Client: The target is a Cupin 2 conserved barrel domain protein from Synergistales.

Target sequence: MIRKFHDMTPVRRENLQGGDGGSWNRYAIAPHDDLDGSHFRMIGTIRLDPGASVGEHEHLTNEELYVIMEGEGLYTEDGVEHKVSPGDMLVLQRGHSHSIRNVGKGHLTFLAVIVD

Starting binder: STEEERDELYDELFQEVAEFAEELREARAENTPEGRRRARQARESFAEYLRELVRRMQEVRRRAQ

Structure prediction before any mutation:
């Protein structure tokens, strides 16, 4: 089944993973979706407001991919900070922690994918 | 329109990222030198795709302003 980006209704989220501020998220596969046989747990975009963040969290049983599409971010992986910008691909393997903050003046938009 | 162009680029990206994530997962599950090589190749190919996609998205944004 193909889901078009235009048909993905934006969902407002606040304090993701205990972070600051909020975001507008669009999901092709939402976190609570129950897809029989799929290894995907989430596929979507996260559009963080200025100053907002996804709080630090650990991925115990899955991996997460971020693809930065627009804006400027500060990405922290296992306590190490990295400035990120459009085109950057951020892969977090099992057993590691990360967070990301919008440090630009506009929105920080990134694709997020969680795979078991 | 530029909005339609943006949406089409995101549709393309969602498809490509889903394929990439599946390739990476399968390659890593093999836990062999060949699996690691395939994972490395998949990442390199996707990175090349991302650079071009982001360039296209930035162009669409410029035309919308």
């Amino acid at each position: 089944m193909i889901r078009k980006f235009h048909d993905m209704t934006p969902v407002r989220r606040e304090n993701l993973q205990g972070g600051d501020g909020g975001s507008w998220n669009r999901y092709a596969i939402a976190p609570h979706d129950d897809l029989d046989g799929s290894h995907f747990r989430m596929i979507g975009t996260i559009r963080l407001d200025p100053g907002a963040s996804v709080g630090e969290h650990e991925h115990l049983t899955n991996e997460e991919l971020y693809v930065i599409m627009e804006g400027e971010g500060l990405y922290t992986e296992d306590g190490v900070e990295h400035k990120v910008s459009p085109g950057d691909m951020l892969v977090l393997q099992r057993g590691h922690s990360h967070s990301i903050r919008n440090v630009g003046k506009g929105h920080l938009t990134f694709l997020a994918v969680i795979v078991d | 329109s530029t909005e339609e162009e943006r949406d089409e680029l995101y549709d393309e990206l969602f498809q490509e990222v889903a394929e990439f994530a599946e390739e990476l997962r399968e390659a890593r599950a093999e836990n062999t030198p060949e699996g690691r090589r395939r994972a490395r190749q998949a990442r390199e190919s996707f990175a090349e795709y991302l650079r071009e996609l982001v360039r296209r998205m930035q162009e669409v944004r410029r035309r919308a302003q």

Consultant: All the complexes here are modelled, and the binding outcomes drawn from them are predictions, not measurements.

Client: The first round is D11I, in the binder's first helix. What happens?

Consultant: The modelled interaction gets much weaker. D11 rests against the target's K4 and hydrogen-bonds to the backbone of its F5. With isoleucine, the binder cannot be placed reliably, plausibly because a hydrocarbon side chain cannot make that bond. The starting design remains the current lead.

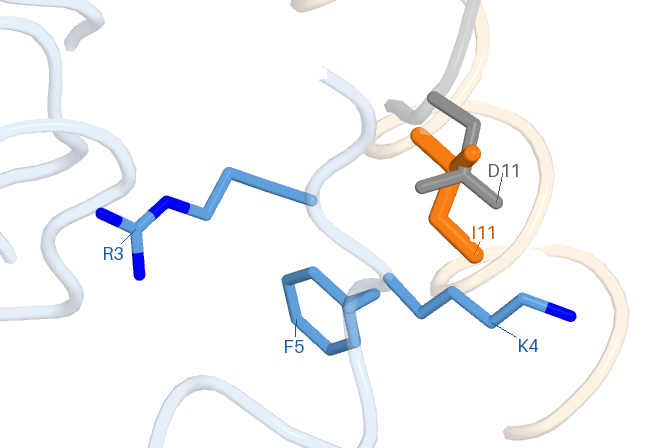
D11I near target R3, K4 and F5, with the old side chain gray, the new one orange and target residues blue. In every panel, a dashed line is a polar contact in that particular model; the text counts only contacts that most of the models share.

Client: What about F20L, further along that helix?

Consultant: Predicted binding weakens. F20 lies against target L65 and M89, whereas leucine only grazes M89. Binder Y10 also loses target M69, and binder L50 trades target M89 for G87. The smaller side chain may let the helices settle differently.

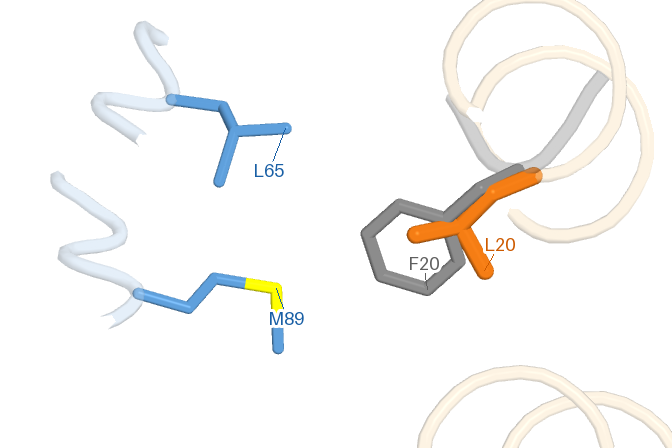
F20L beside target L65 and M89.

Client: And R61H, in the second helix?

Consultant: That gives a far weaker modelled interaction. R61 forms a salt bridge with target E70, and the variant has no dependable placement. Histidine is shorter and mostly uncharged, so it probably cannot maintain the pairing.

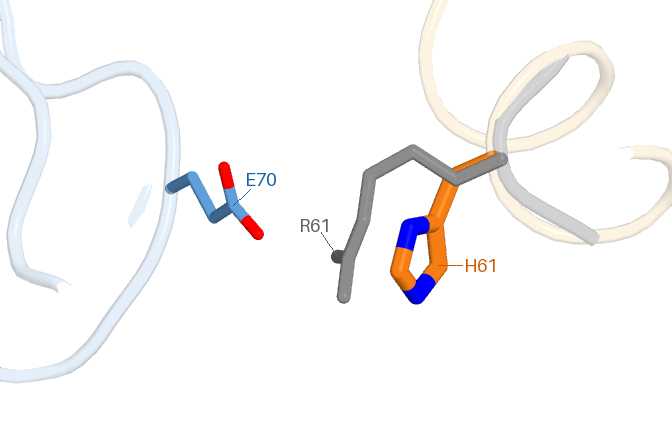
R61H near target E70, with the variant overlaid on the earlier design's pose.

Client: How does L13T+L50R+R61L fare?

Consultant: The modelled interaction weakens sharply, and the binder's position becomes uncertain. In the current lead, L13 meets target M69 and L111, L50 meets target V67 and M89, and R61 pairs with target E70. The swaps shrink a hydrophobic side chain, put charge on a greasy patch and remove the salt bridge's positive partner. Any of these could be responsible.

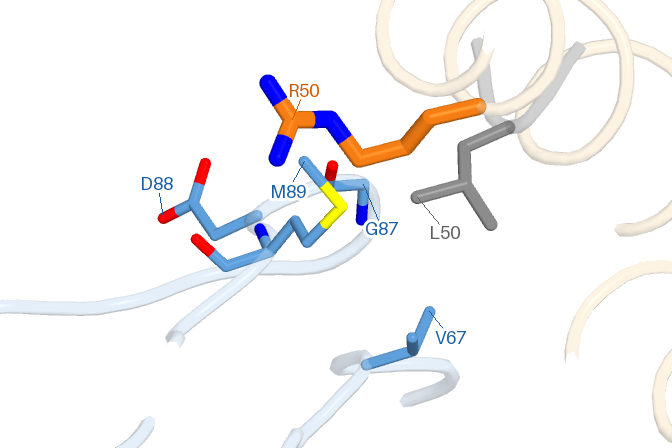
L50R by target V67, G87, D88 and M89, with the variant superimposed on the earlier design's pose.

Client: What does D7T do?

Consultant: It makes the modelled interaction much weaker. D7, early in the first helix, leans on target F5, and threonine leaves no trustworthy arrangement to inspect. Losing the charge or adding a branch near the helical backbone might matter, but that contact alone doesn't explain so large a drop.

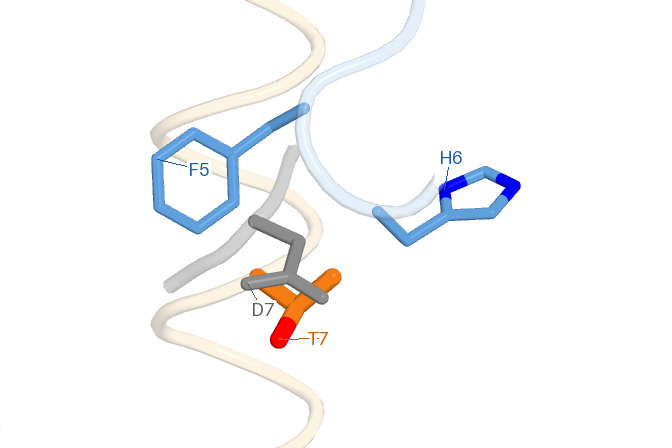
D7T next to target F5 and H6.

Client: Suppose the swap is R61Y?

Consultant: Predicted binding is far weaker, with no convincing placement. Tyrosine is longer than histidine but offers target E70 no positive charge either, which suggests that bulk cannot replace the salt bridge.

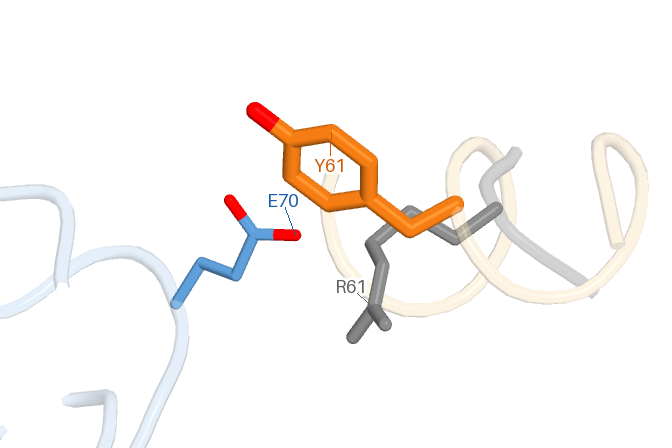
R61Y alongside target E70.

Client: What comes of D7N+D11N+A18L?

Consultant: A large weakening of the modelled interaction, with the docking left unresolved. The asparagines keep roughly the aspartates' shape but remove negative charge near target K4 and F5. Leucine adds bulk where A18 just brushes target F40. This round cannot separate their effects.

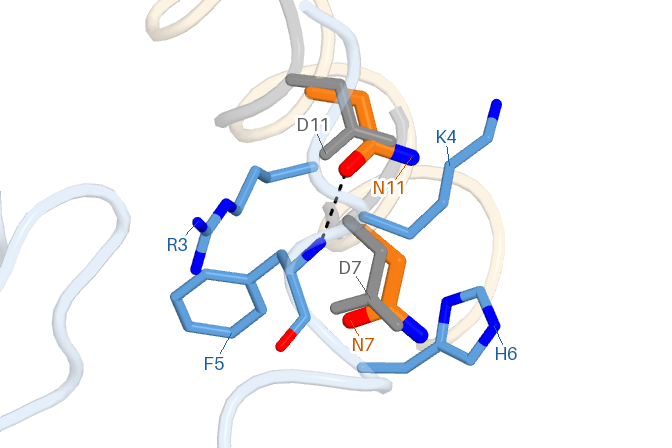
D7N and D11N with target R3, K4, F5 and H6.

Client: And D11I+A21G+L53M?

Consultant: Again the modelled interaction is much weaker, and no reliable complex emerges. D11I already does that alone, so it may be enough here. Glycine removes the methyl group that A21 sets against target F40 and may loosen the helix, while L53 only skims target M69 beforehand. Neither of those swaps can be judged separately.

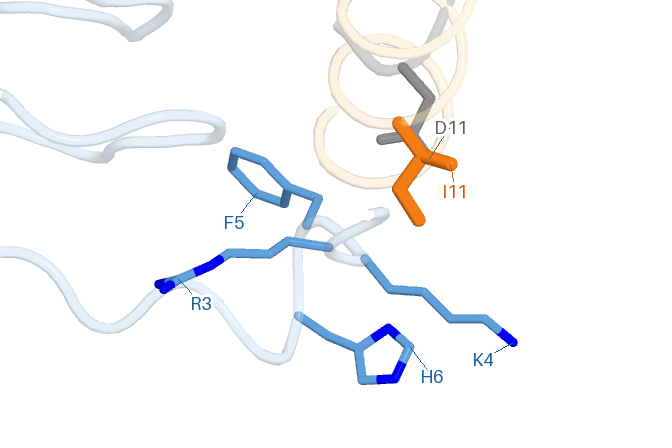
D11I among target R3, K4, F5 and H6.

Client: How about R6I, near the binder's N-terminus?

Consultant: The modelled interaction gets weaker. R6 sits close to target R26, so removing a like charge might seem helpful. Isoleucine makes no lasting contact with the target, although binder M57 gains one with target M69. The contacts don't explain the loss, and the starting design is still the current lead.

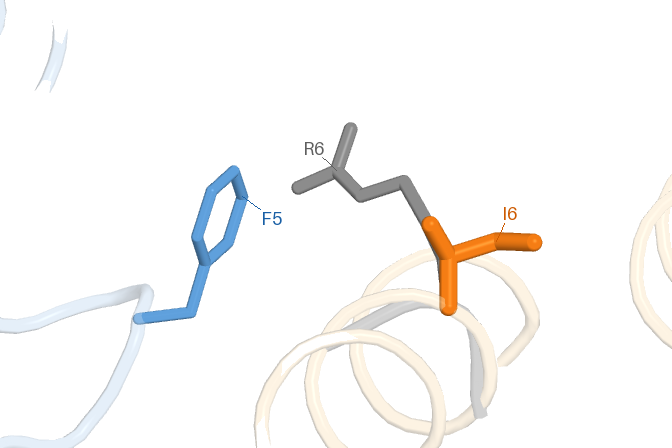
R6I shown with target F5.

Client: What happens with L50V, in the second helix?

Consultant: The modelled interaction becomes much stronger, making this the current lead. Valine keeps target V67 and touches G87 in place of M89. Binder V54 gains target M69, while binder F20 comes away from target L65 and M89. A shorter hydrophobic side chain may seat the second helix better, and F20's contacts appear dispensable in this arrangement.

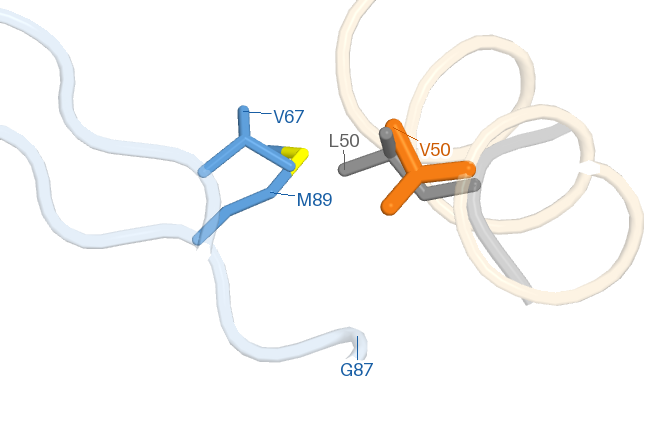
L50V beside target V67, G87 and M89.

Client: With V50 carried forward, what does Y10K do?

Consultant: It greatly weakens predicted binding. Y10, in the first helix, spreads its ring across target F5, T45 and M69. With lysine, the binder has no well-defined position, probably because a flexible, charged chain covers that largely nonpolar surface poorly.

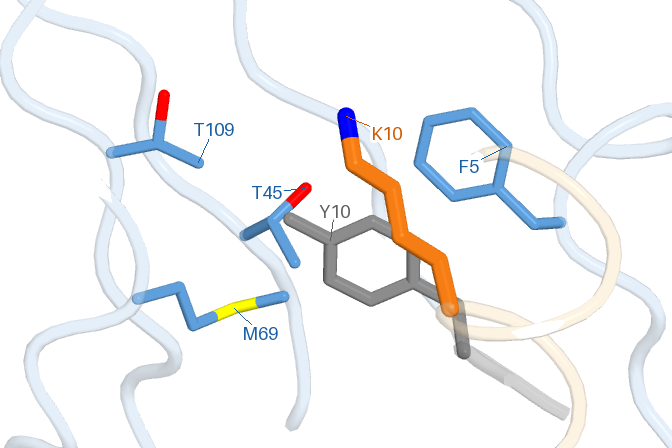
Y10K with target F5, T45, M69 and T109.

Client: And A18I, midway along the first helix?

Consultant: This strengthens the modelled interaction. Alanine hardly reaches target F40, whereas isoleucine nestles against both F40 and I43, apparently filling spare hydrophobic space. The current lead now carries L50V+A18I.

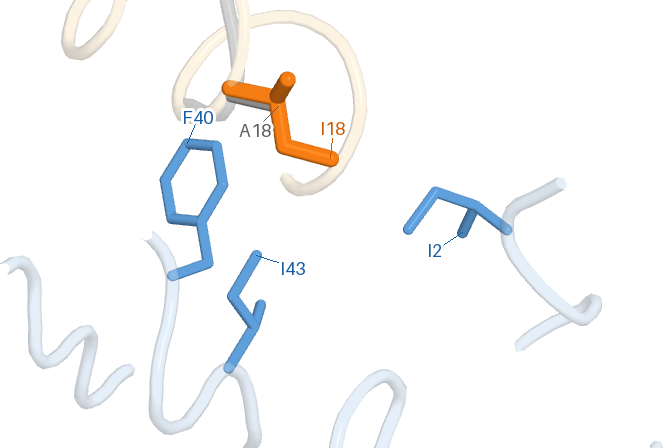
A18I near target I2, F40 and I43.

Client: What about M57L, in the second helix?

Consultant: The modelled interaction is essentially unchanged. Leucine makes fuller contact with target M69 than methionine does, but binder V54 loses its contact with that same residue. The changes may cancel, and the swap isn't kept.

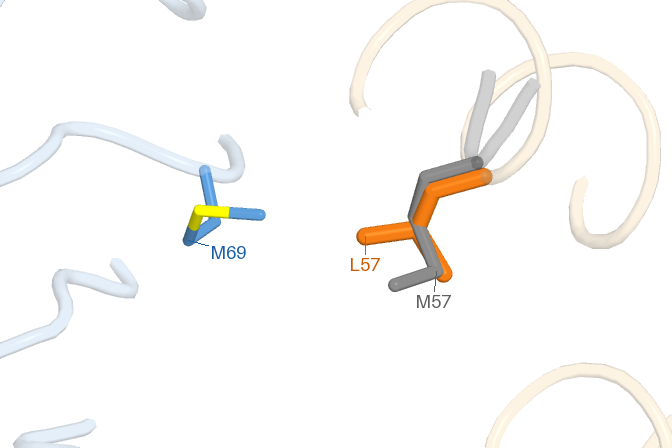
M57L next to target M69.

Client: How does Y10F+R25T+Q58M turn out?

Consultant: Predicted binding is much weaker, and the complex is too uncertain to read. Phenylalanine keeps Y10's ring but drops its hydroxyl. Threonine replaces an arginine that hydrogen-bonds to target H39, and methionine replaces a glutamine at the fringe of target P86. The missing hydroxyl could matter, but it cannot be singled out.

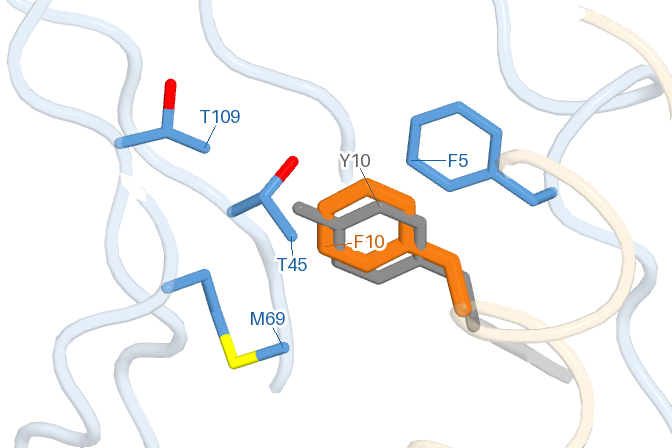
Y10F among target F5, T45, M69 and T109.

Client: What is the result of R61K?

Consultant: The modelled interaction holds about level, so the current lead keeps arginine. There, R61 touches target E70 and hydrogen-bonds to the backbone of target M69. Lysine gives up that bond but forms a salt bridge with E70. Set beside histidine and tyrosine, this suggests the position needs a long, positively charged side chain.

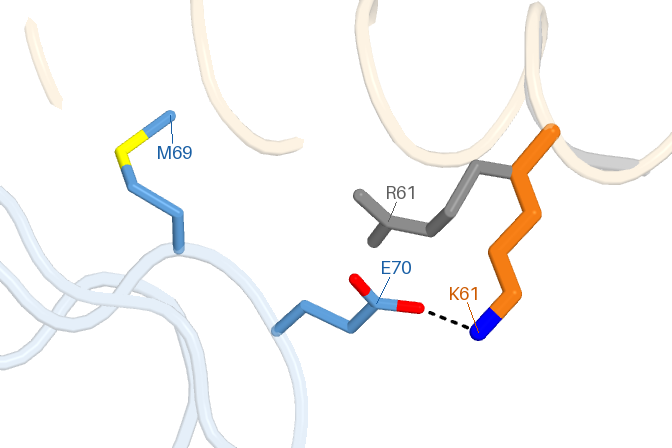
R61K by target M69 and E70.

Client: And Y10H?

Consultant: The modelled interaction weakens greatly, with no credible placement. Histidine is aromatic, but smaller and more polar than tyrosine. Like lysine, it seems a poor match for the surface formed by target F5, T45 and M69.

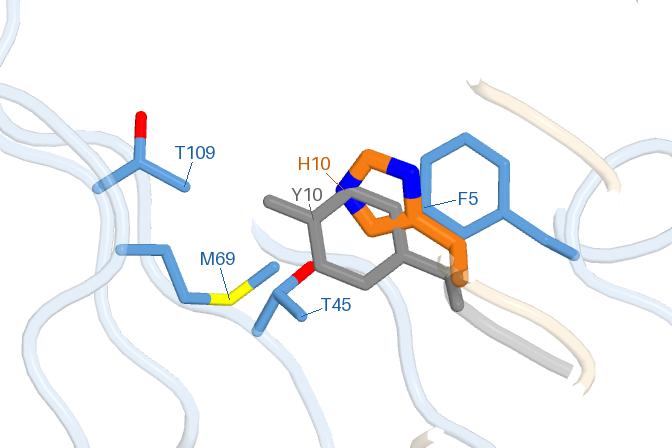
Y10H alongside target F5, T45, M69 and T109.

Client: What about A21V+E22D+R25L, all in the first helix?

Consultant: Together they make the modelled interaction stronger, and all three join the current lead. V21 keeps target F40 and also reaches V115. D22, like the glutamate before it, only grazes target F40. L25 stays against target H39 without arginine's hydrogen bond. Broader hydrophobic coverage is a reasonable explanation, though no single swap can take the credit.

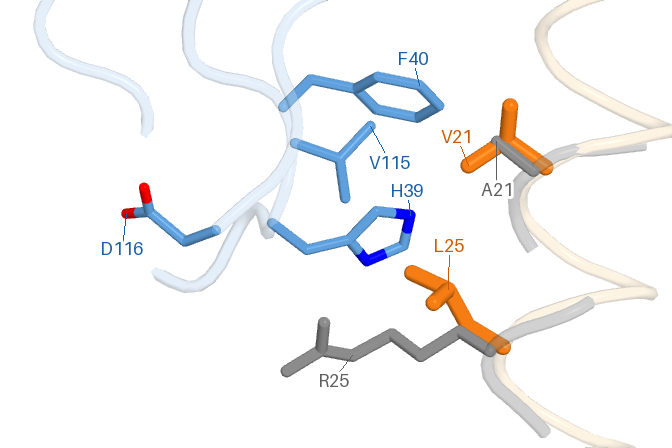
A21V and R25L with target H39, F40, V115 and D116.

Client: On that background, how does L24I+M57L+R61K do?

Consultant: Predicted binding hardly moves, and the current lead stands. Binder position 24 has no persistent target contact with either side chain, and L57, like M57, only brushes target M69. K61 keeps the salt bridge to target E70 but loses the backbone hydrogen bond to M69. Elsewhere, binder L25 gains target V115 while binder Y10 loses target M69, perhaps an even trade.

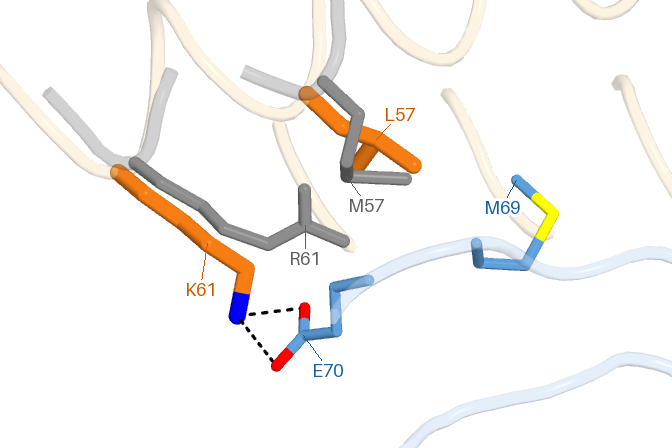
M57L and R61K near target M69 and E70.

Client: And D22Q?

Consultant: It leaves the modelled interaction about the same and isn't carried forward. The longer, neutral glutamine lies against target F40, which aspartate scarcely touches, but binder Y10 again loses target M69. An added contact need not bring a net gain.

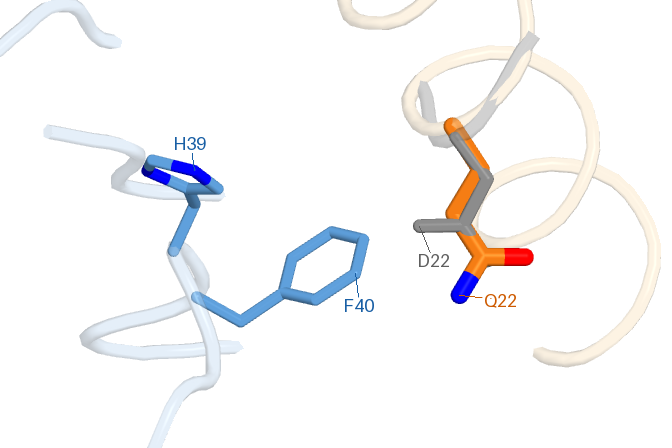
D22Q beside target H39 and F40.

Client: Which design comes out best overall?

Consultant: The one carrying A18I+A21V+E22D+R25L+L50V, whose modelled interaction is much stronger than the starting design's and whose interface is confidently predicted.

Its sequence: STEEERDELYDELFQEVIEFVDELLEARAENTPEGRRRARQARESFAEYVRELVRRMQEVRRRAQ

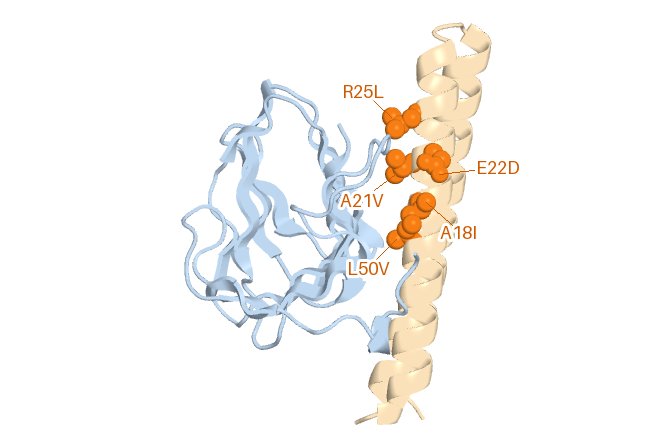
The whole final complex, with the target pale blue, the binder pale orange and side chains that differ from the start as orange spheres.

Client: So what does this target want from a binder?

Consultant: The predictions favor two helices presenting a hydrophobic face, with polar anchors at its edges. On the first helix, Y10 covers target F5, T45 and M69, and F14 spans target F5, M8, I43, G44, T45 and L111. Binder L13 and V17 also meet target L111. F14 and V17 are never swapped, so their importance is inferred from contacts alone.

Further along, the models favor isoleucine at binder position 18, against target F40 and I43. Binder V21 and L25 extend the nonpolar face over target F40, V115 and H39, though they are supported only as a package with D22. On the second helix, compact valine at position 50 suits target V67 and G87 much better than leucine does. Around it, binder F46 meets target M89, and binder L53 and V54 meet target M69.

At the edges, the predictions favor aspartates at binder positions 7 and 11, hydrogen-bonding to target H6 and the backbone of target F5 respectively. Position 61 takes arginine or lysine opposite target E70, and the unvaried binder R28 pairs with target E63.

Client: And what should a design avoid?

Consultant: Among single swaps, predicted binding suffers most from threonine at binder position 7, isoleucine at 11, lysine or histidine at 10, and histidine or tyrosine at 61. R6I and F20L cost less in the starting design, and extra contact at 22 or 57 brings no clear benefit. The predictions favor keeping Y10 and the charged anchors while matching hydrophobic size to the space available, larger at 18 and smaller at 50.